# Shaping a minibinder for the DnaJ J domain

A histidine, part of the His-Pro-Asp signature of J domains, sits in a loop amid an otherwise helical binding site. Our target is the J domain of the chaperone DnaJ from Helicobacter pylori, and our binder has 80 residues.

Target sequence: SYYEILEVEKHSNQETIKKSYRKLALKYHPDRNAGDKEAEEKFKLINEAYGVLSDEKKRALYDRYG

Starting design: SKKRIKKIKKLAKLAKDVIEEIDGSEVDYDGILKILMKARGRSPDELENLVISIARALLGSQFSKKDEKKLRKKVRKVLN

Here is the predicted structure of the unmutated complex.
């Protein structure tokens, strides 16, 4: 799930989601992990998850329809 | 070199300070520093673009074009 990807609980508030996203985005940043395909894929997943969970409308739809 | 490393540390501090000014939330200096240290051999233009990309990643829509121009000026001063 997107919550697992961002390492947060399902009921986490936006501040917690943002904080976890920022930690992970810096950890898996392409320039920190050049050539590492697993890190590149993780970075893509982290950005996808945050794109949904950071927007309250998208988050509500995700929680309802997955 | 020691001079290059000092500039990289200044860039990391600059990025941290600017992002915190715009957002108000604390930003991980060591995380930014690790990214910039891996890129320390790149050109000044590449380092500038990297600092901007870090700020854009962390701030999203909060990072205006005006904010970007301001940060680029500050980065150029550090690298000059």
């Amino acid at each position: 799930s997107y919550y697992e990807i961002l390492e947060v609980e399902k009921h986490s508030n936006q501040e917690t989601i943002k904080k976890s996203y920022r930690k992970l985005a810096l950890k898996y940043h392409p320039d920190r992990n050049a050539g590492d395909k697993e890190a590149e894929e993780k970075f893509k997943l982290i950005n996808e998850a945050y794109g949904v969970l950071s927007d309250e409308k998208k988050r509500a739809l995700y929680d309802r329809y997955g | 070199s020691k001079k290059r490393i000092k500039k990289i540390k200044k860039l990391a501090k600059l990025a941290k300070d600017v992002i915190e000014e715009i957002d108000g939330s604390e930003v991980d200096y060591d995380g930014i520093l690790k990214i910039l240290m891996k890129a320390r051999g790149r050109s000044p233009d590449e380092l500038e673009n990297l600092v901007i990309s870090i700020a854009r990643a962390l701030l999203g829509s909060q990072f205006s074009k005006k904010d970007e121009k301001k940060l680029r000026k500050k980065v150029r001063k550090v690298l000059n």

Initially, binder Ile32, Ile35 and Leu58 gather around target Leu26, with Ile35 also meeting that histidine, His29. Binder Asp23 and Arg42 supply salt bridges. All structures and outcomes here are model predictions, untested by experiment.

Each round edits the working design, meaning the best binder so far.

## Round 1

Problem: What do K38Q in helix 2 and L58Y in helix 3 do together?

Solution: They are predicted to weaken binding greatly. Binder Lys38 originally hydrogen-bonds to the backbone of target Arg32, while Leu58 rests against target Arg22 and Leu26. The variant cannot be placed reliably, and neither edit can be blamed alone.

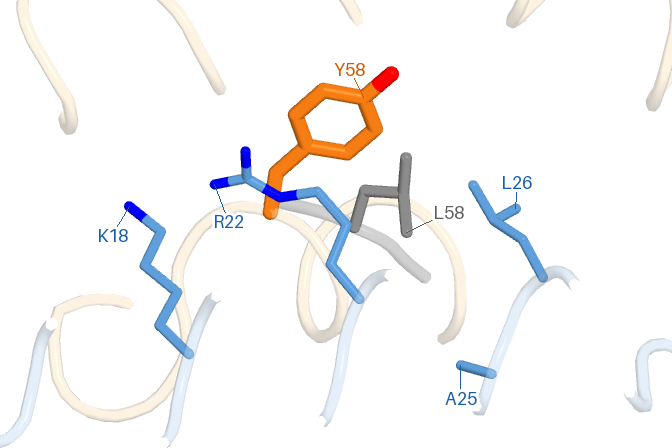
L58Y beside target Lys18, Arg22, Ala25 and Leu26, with the old side chain gray, the new orange and target residues blue. Each close-up shows one of several predicted models, with close polar atoms joined by dashes; a bond that most other predictions lack is treated as absent in the text.

## Round 2

Problem: R42K exchanges one positive loop residue for another. Does it matter?

Solution: Yes, this is expected to be a weaker binder. Arg42 pairs with target Asp31, whereas lysine yields no dependable arrangement. Arginine's longer reach and forked tip may help in this setting.

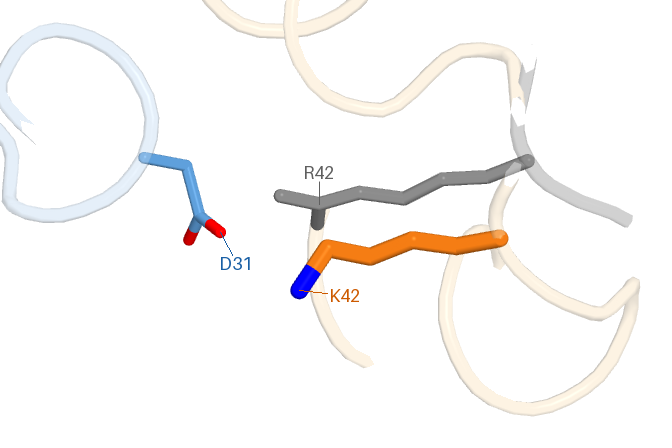
R42K near target Asp31.

## Round 3

Problem: How does helix 2 respond to G31A and I35V?

Solution: Predicted binding is essentially unchanged, so neither is kept. Binder Ala31 leans on target Leu26, which glycine only grazes, and Val35 preserves isoleucine's contacts with target Leu26, His29 and Arg32.

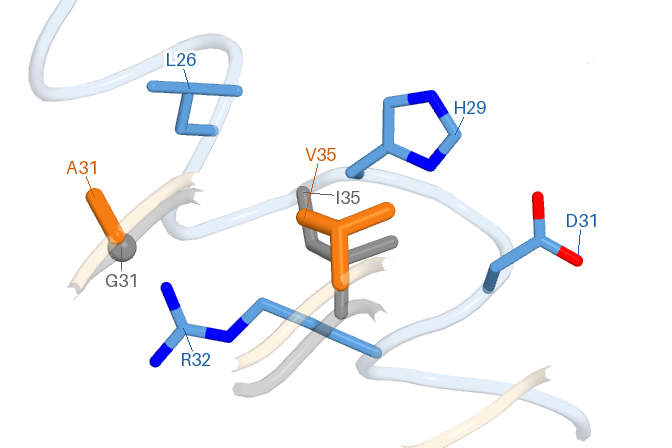
I35V and G31A with target Leu26, His29, Asp31 and Arg32.

## Round 4

Problem: What follows from L50I and I54K in helix 3?

Solution: The pair is predicted to destabilize the complex severely. Binder Leu50 lies against target Asp31, and Ile54 skirts target Leu26 and His29; afterwards, no convincing fit emerges. Charge near a hydrophobic patch may be costly, although L50I could contribute.

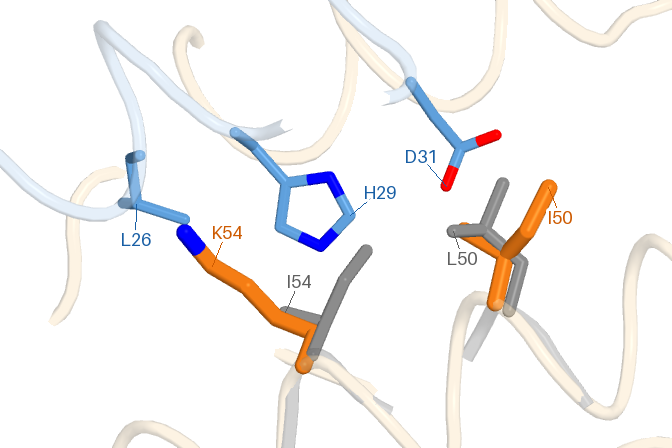
I54K and L50I overlaid on the earlier pose, near target Leu26, His29 and Asp31.

## Round 5

Problem: Suppose we introduce two aromatics, R42Y in the loop and L59W in helix 3?

Solution: Binding is predicted to weaken. Tyrosine cannot reproduce the salt bridge to target Asp31, and tryptophan adds bulk where Leu59 just brushes target Arg22. The new contacts are uncertain.

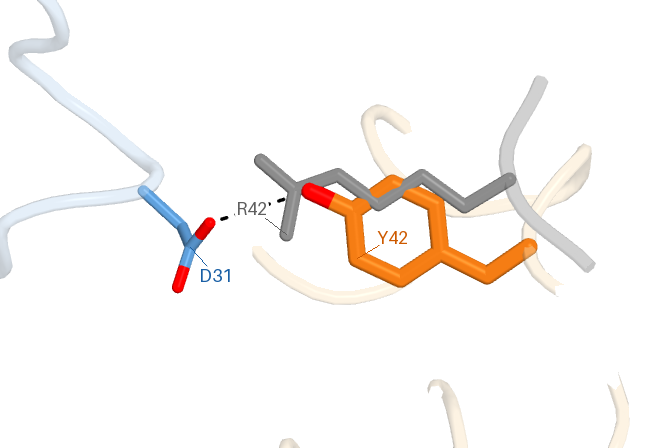
R42Y beside target Asp31.

## Round 6

Problem: What does I35Y alone do in helix 2?

Solution: The variant is expected to be a much weaker binder. Ile35 nestles among target Leu26, His29 and Arg32. Tyrosine gives no trustworthy placement, suggesting that its ring is too large for this space.

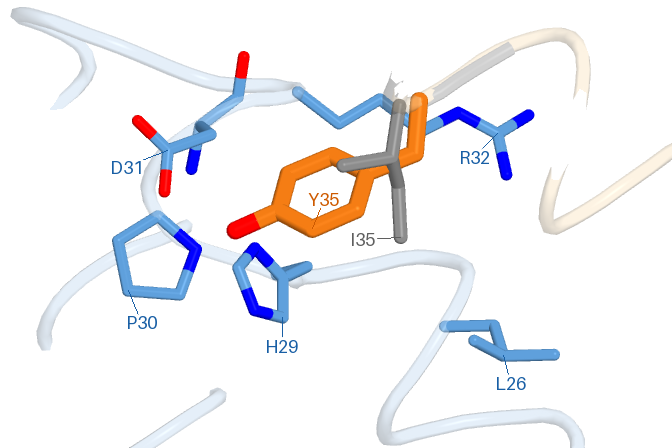
I35Y superimposed on the earlier pose, among target Leu26, His29, Pro30, Asp31 and Arg32.

## Round 7

Problem: Do the loop edits S25Q and Q62T change anything?

Solution: Predicted binding stays level, and the working design stands. Both original residues lightly touch target Lys18 and Arg22. Gln25 now settles against that lysine, while Thr62 has no lasting target contact.

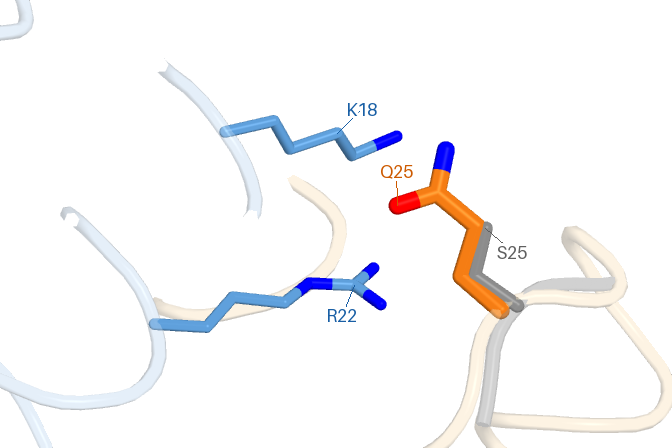
S25Q near target Lys18 and Arg22.

## Round 8

Problem: What about the helix 2 neighbours K34Y and I35S?

Solution: Together they are predicted to weaken binding sharply. Binder Lys34 lies against target Arg32 despite their like charges, and Ile35 covers target Leu26 and His29. The variant's position is unresolved; small, polar serine may sacrifice more packing than any charge relief repays.

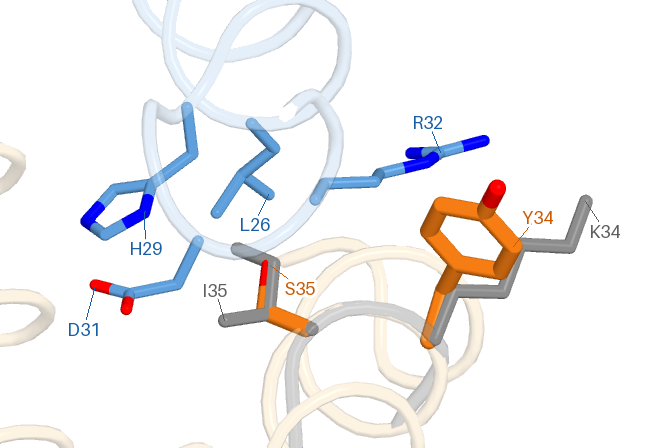
I35S and K34Y mapped onto the earlier pose, with target Leu26, His29, Asp31 and Arg32.

## Round 9

Problem: L58D places an acid in helix 3. What happens?

Solution: It is predicted to destabilize the complex greatly. Leu58 presses against target Arg22 and Leu26 and hydrogen-bonds to that arginine through its backbone. Aspartate leaves no clear binding mode, so charge attraction apparently cannot replace hydrophobic packing.

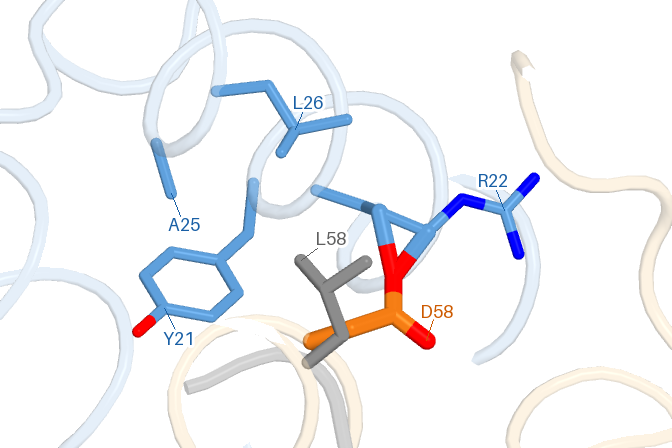
L58D with target Tyr21, Arg22, Ala25 and Leu26.

## Round 10

Problem: How does G31L in helix 2 fare?

Solution: A far weaker binder is expected. Binder Gly31 scarcely reaches target Leu26 and Arg32, and the leucine variant has no reliable fit. Since alanine is tolerated in round 3, there is probably room for only a small side chain.

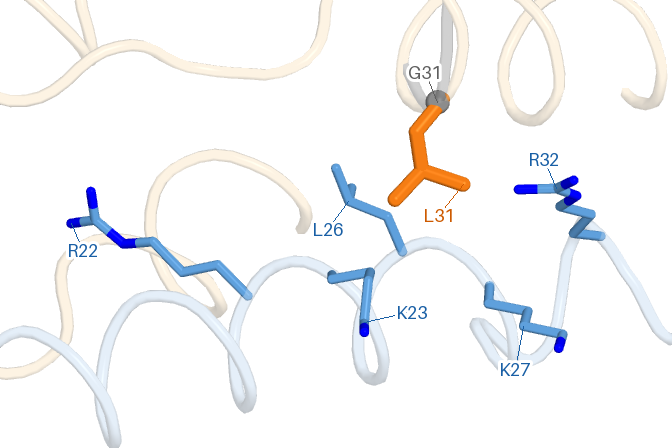
G31L set onto the earlier pose, near target Arg22, Lys23, Leu26, Lys27 and Arg32.

## Round 11

Problem: What if R42Y in the loop accompanies L58E in helix 3?

Solution: Binding is predicted to weaken substantially. The edits remove both the partner of target Asp31 and the leucine covering target Arg22 and Leu26. With the new geometry uncertain, their shares cannot be separated.

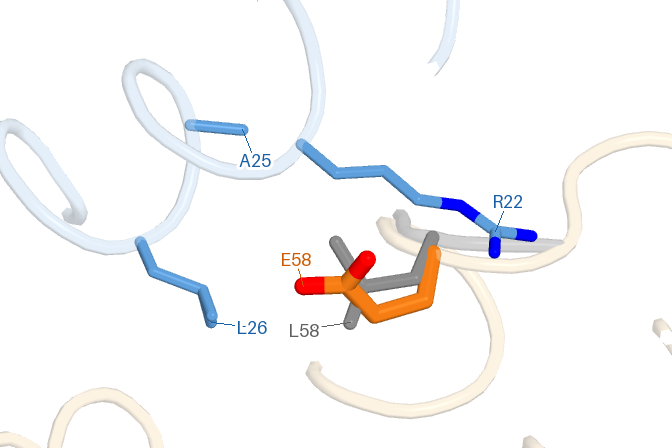
L58E overlaid on the earlier pose, beside target Arg22, Ala25 and Leu26.

## Round 12

Problem: What is the effect of A15V in helix 1?

Solution: It is predicted to strengthen binding and joins the working design. Neither alanine nor valine consistently touches the target, so contacts do not explain this. Improved packing within the binder is one possibility.

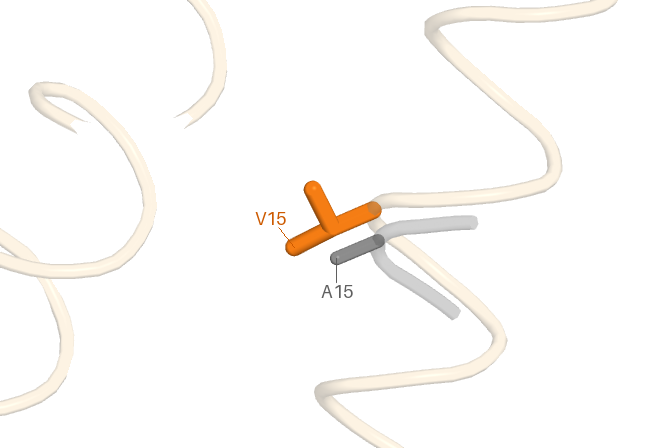
A15V, with no target residue close enough to draw.

## Round 13

Problem: D23K reverses a charge in helix 1. With what result?

Solution: The edit is predicted to destabilize the complex markedly. Binder Asp23 forms salt bridges with target Lys18 and Arg22. Lysine presumably turns attraction into repulsion, and no credible placement remains.

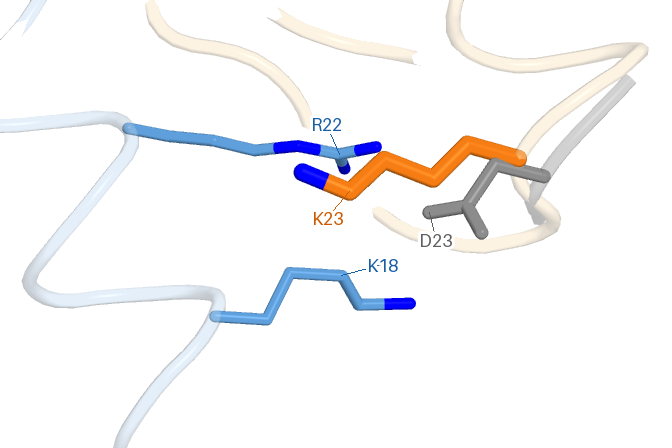
D23K superimposed on the earlier pose, facing target Lys18 and Arg22.

## Round 14

Problem: How do R42P in the loop and L50K in helix 3 combine?

Solution: They are predicted to weaken binding. Pro42 loses the salt bridge to target Asp31, while Lys50 keeps leucine's contact with that aspartate and adds its own bridge. Binder Lys38 also gains packing and a hydrogen bond with target Arg32. Perhaps the relocated bridge is a poor substitute, or proline strains the loop.

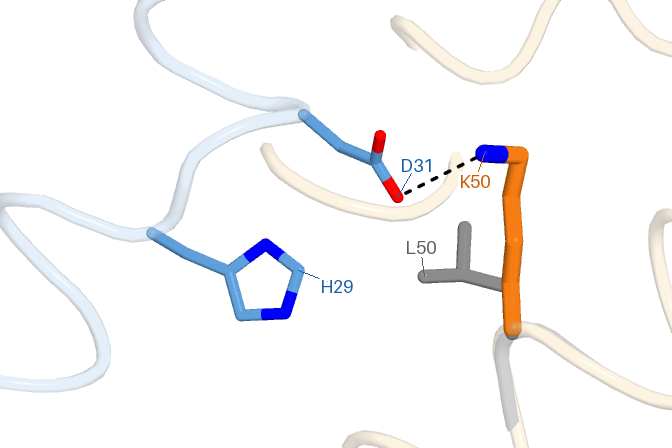
L50K near target His29 and Asp31.

## Round 15

Problem: I35V and K38G both trim helix 2. What should we expect?

Solution: This is expected to be a stronger binder, and both edits carry forward. Val35 retains target Leu26, His29 and Arg32. In the working design, Lys38 only skims target Asp31 and Arg32; Gly38 skims just the aspartate.

Elsewhere, binder Ser25 gains a hydrogen bond to target Arg22 and binder Ala39 meets target Asp31, while the backbone of binder Ala57 loses its bond to target Tyr21. Removing the lysine may let the binder resettle, though K38G is never tested alone.

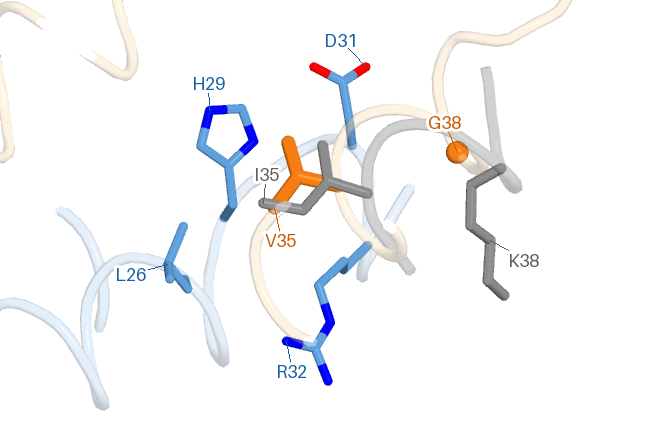
I35V and K38G with target Leu26, His29, Asp31 and Arg32.

## Round 16

Problem: What do I52V and A57M do in helix 3?

Solution: They are predicted to stabilize the complex greatly, and both are kept. Ala57 hardly touches target Tyr21, but Met57 reaches target Ala25, His29 and Phe43, although binder Ala39 loses its contact. Flexible, nonpolar methionine suits such a surface of methyl and ring groups. Position 52 makes no steady contact before or after, so A57M is the likelier cause, but that remains an inference.

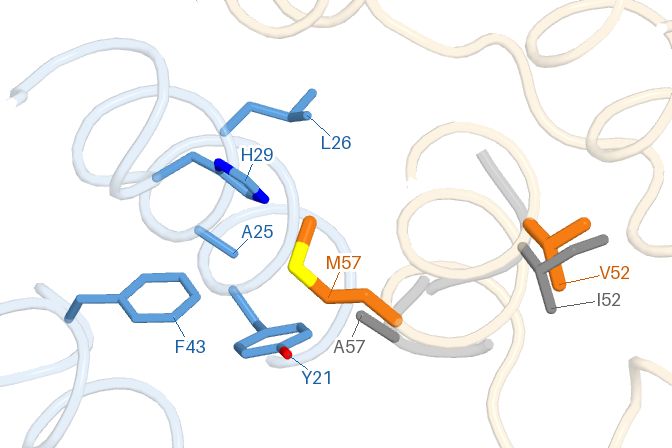
A57M and I52V with target Tyr21, Ala25, Leu26, His29 and Phe43.

## Round 17

Problem: How does the loop edit R42K behave now, alongside V75A in helix 4?

Solution: Predicted binding holds about steady, and neither edit is adopted. Lys42 maintains the salt bridge to target Asp31, which binder Ala39 touches again; position 75 stays off the interface. Compared with round 2, the remodelled interface may be more forgiving of lysine.

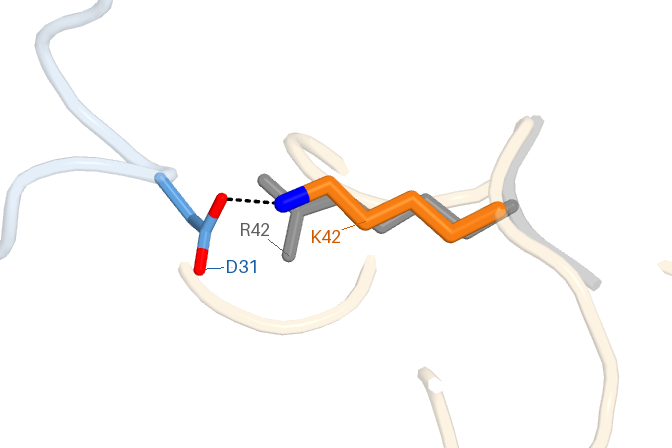
R42K beside target Asp31.

## The final design

The best design overall carries A15V, I35V, K38G, I52V and A57M, and is expected to be a much stronger binder than the starting one.

Final sequence: SKKRIKKIKKLAKLVKDVIEEIDGSEVDYDGILKVLMGARGRSPDELENLVVSIARMLLGSQFSKKDEKKLRKKVRKVLN

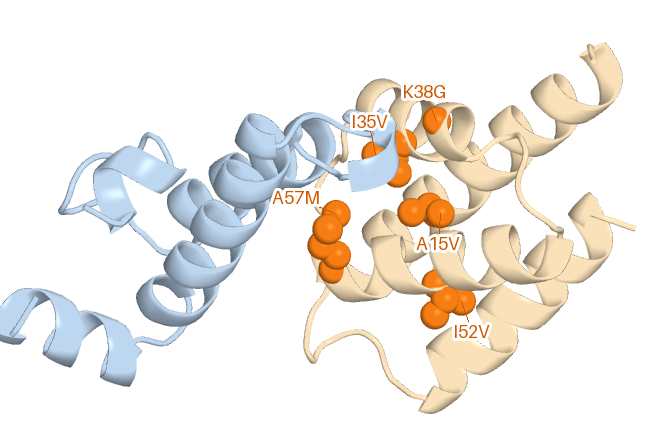
The whole final complex, with the target pale blue, the binder pale orange and side chains that differ from the start as orange spheres.

So what does this target want? The predictions favor a hydrophobic centre: valine or isoleucine at binder position 35 and leucine at 58, joining binder Ile32 around target Leu26. Methionine at 57 appears to extend that packing to target Ala25, His29 and Phe43.

Around this centre they favor complementary charges, with binder Asp23 facing target Lys18 and Arg22, and a positive residue at 42, most dependably arginine, facing target Asp31. Small residues suit binder position 31, and apparently 38 too. In the binder, the predictions argue against bulk at 31 or 35, an acid at 58, a positive charge at 23 and losing the charge at 42.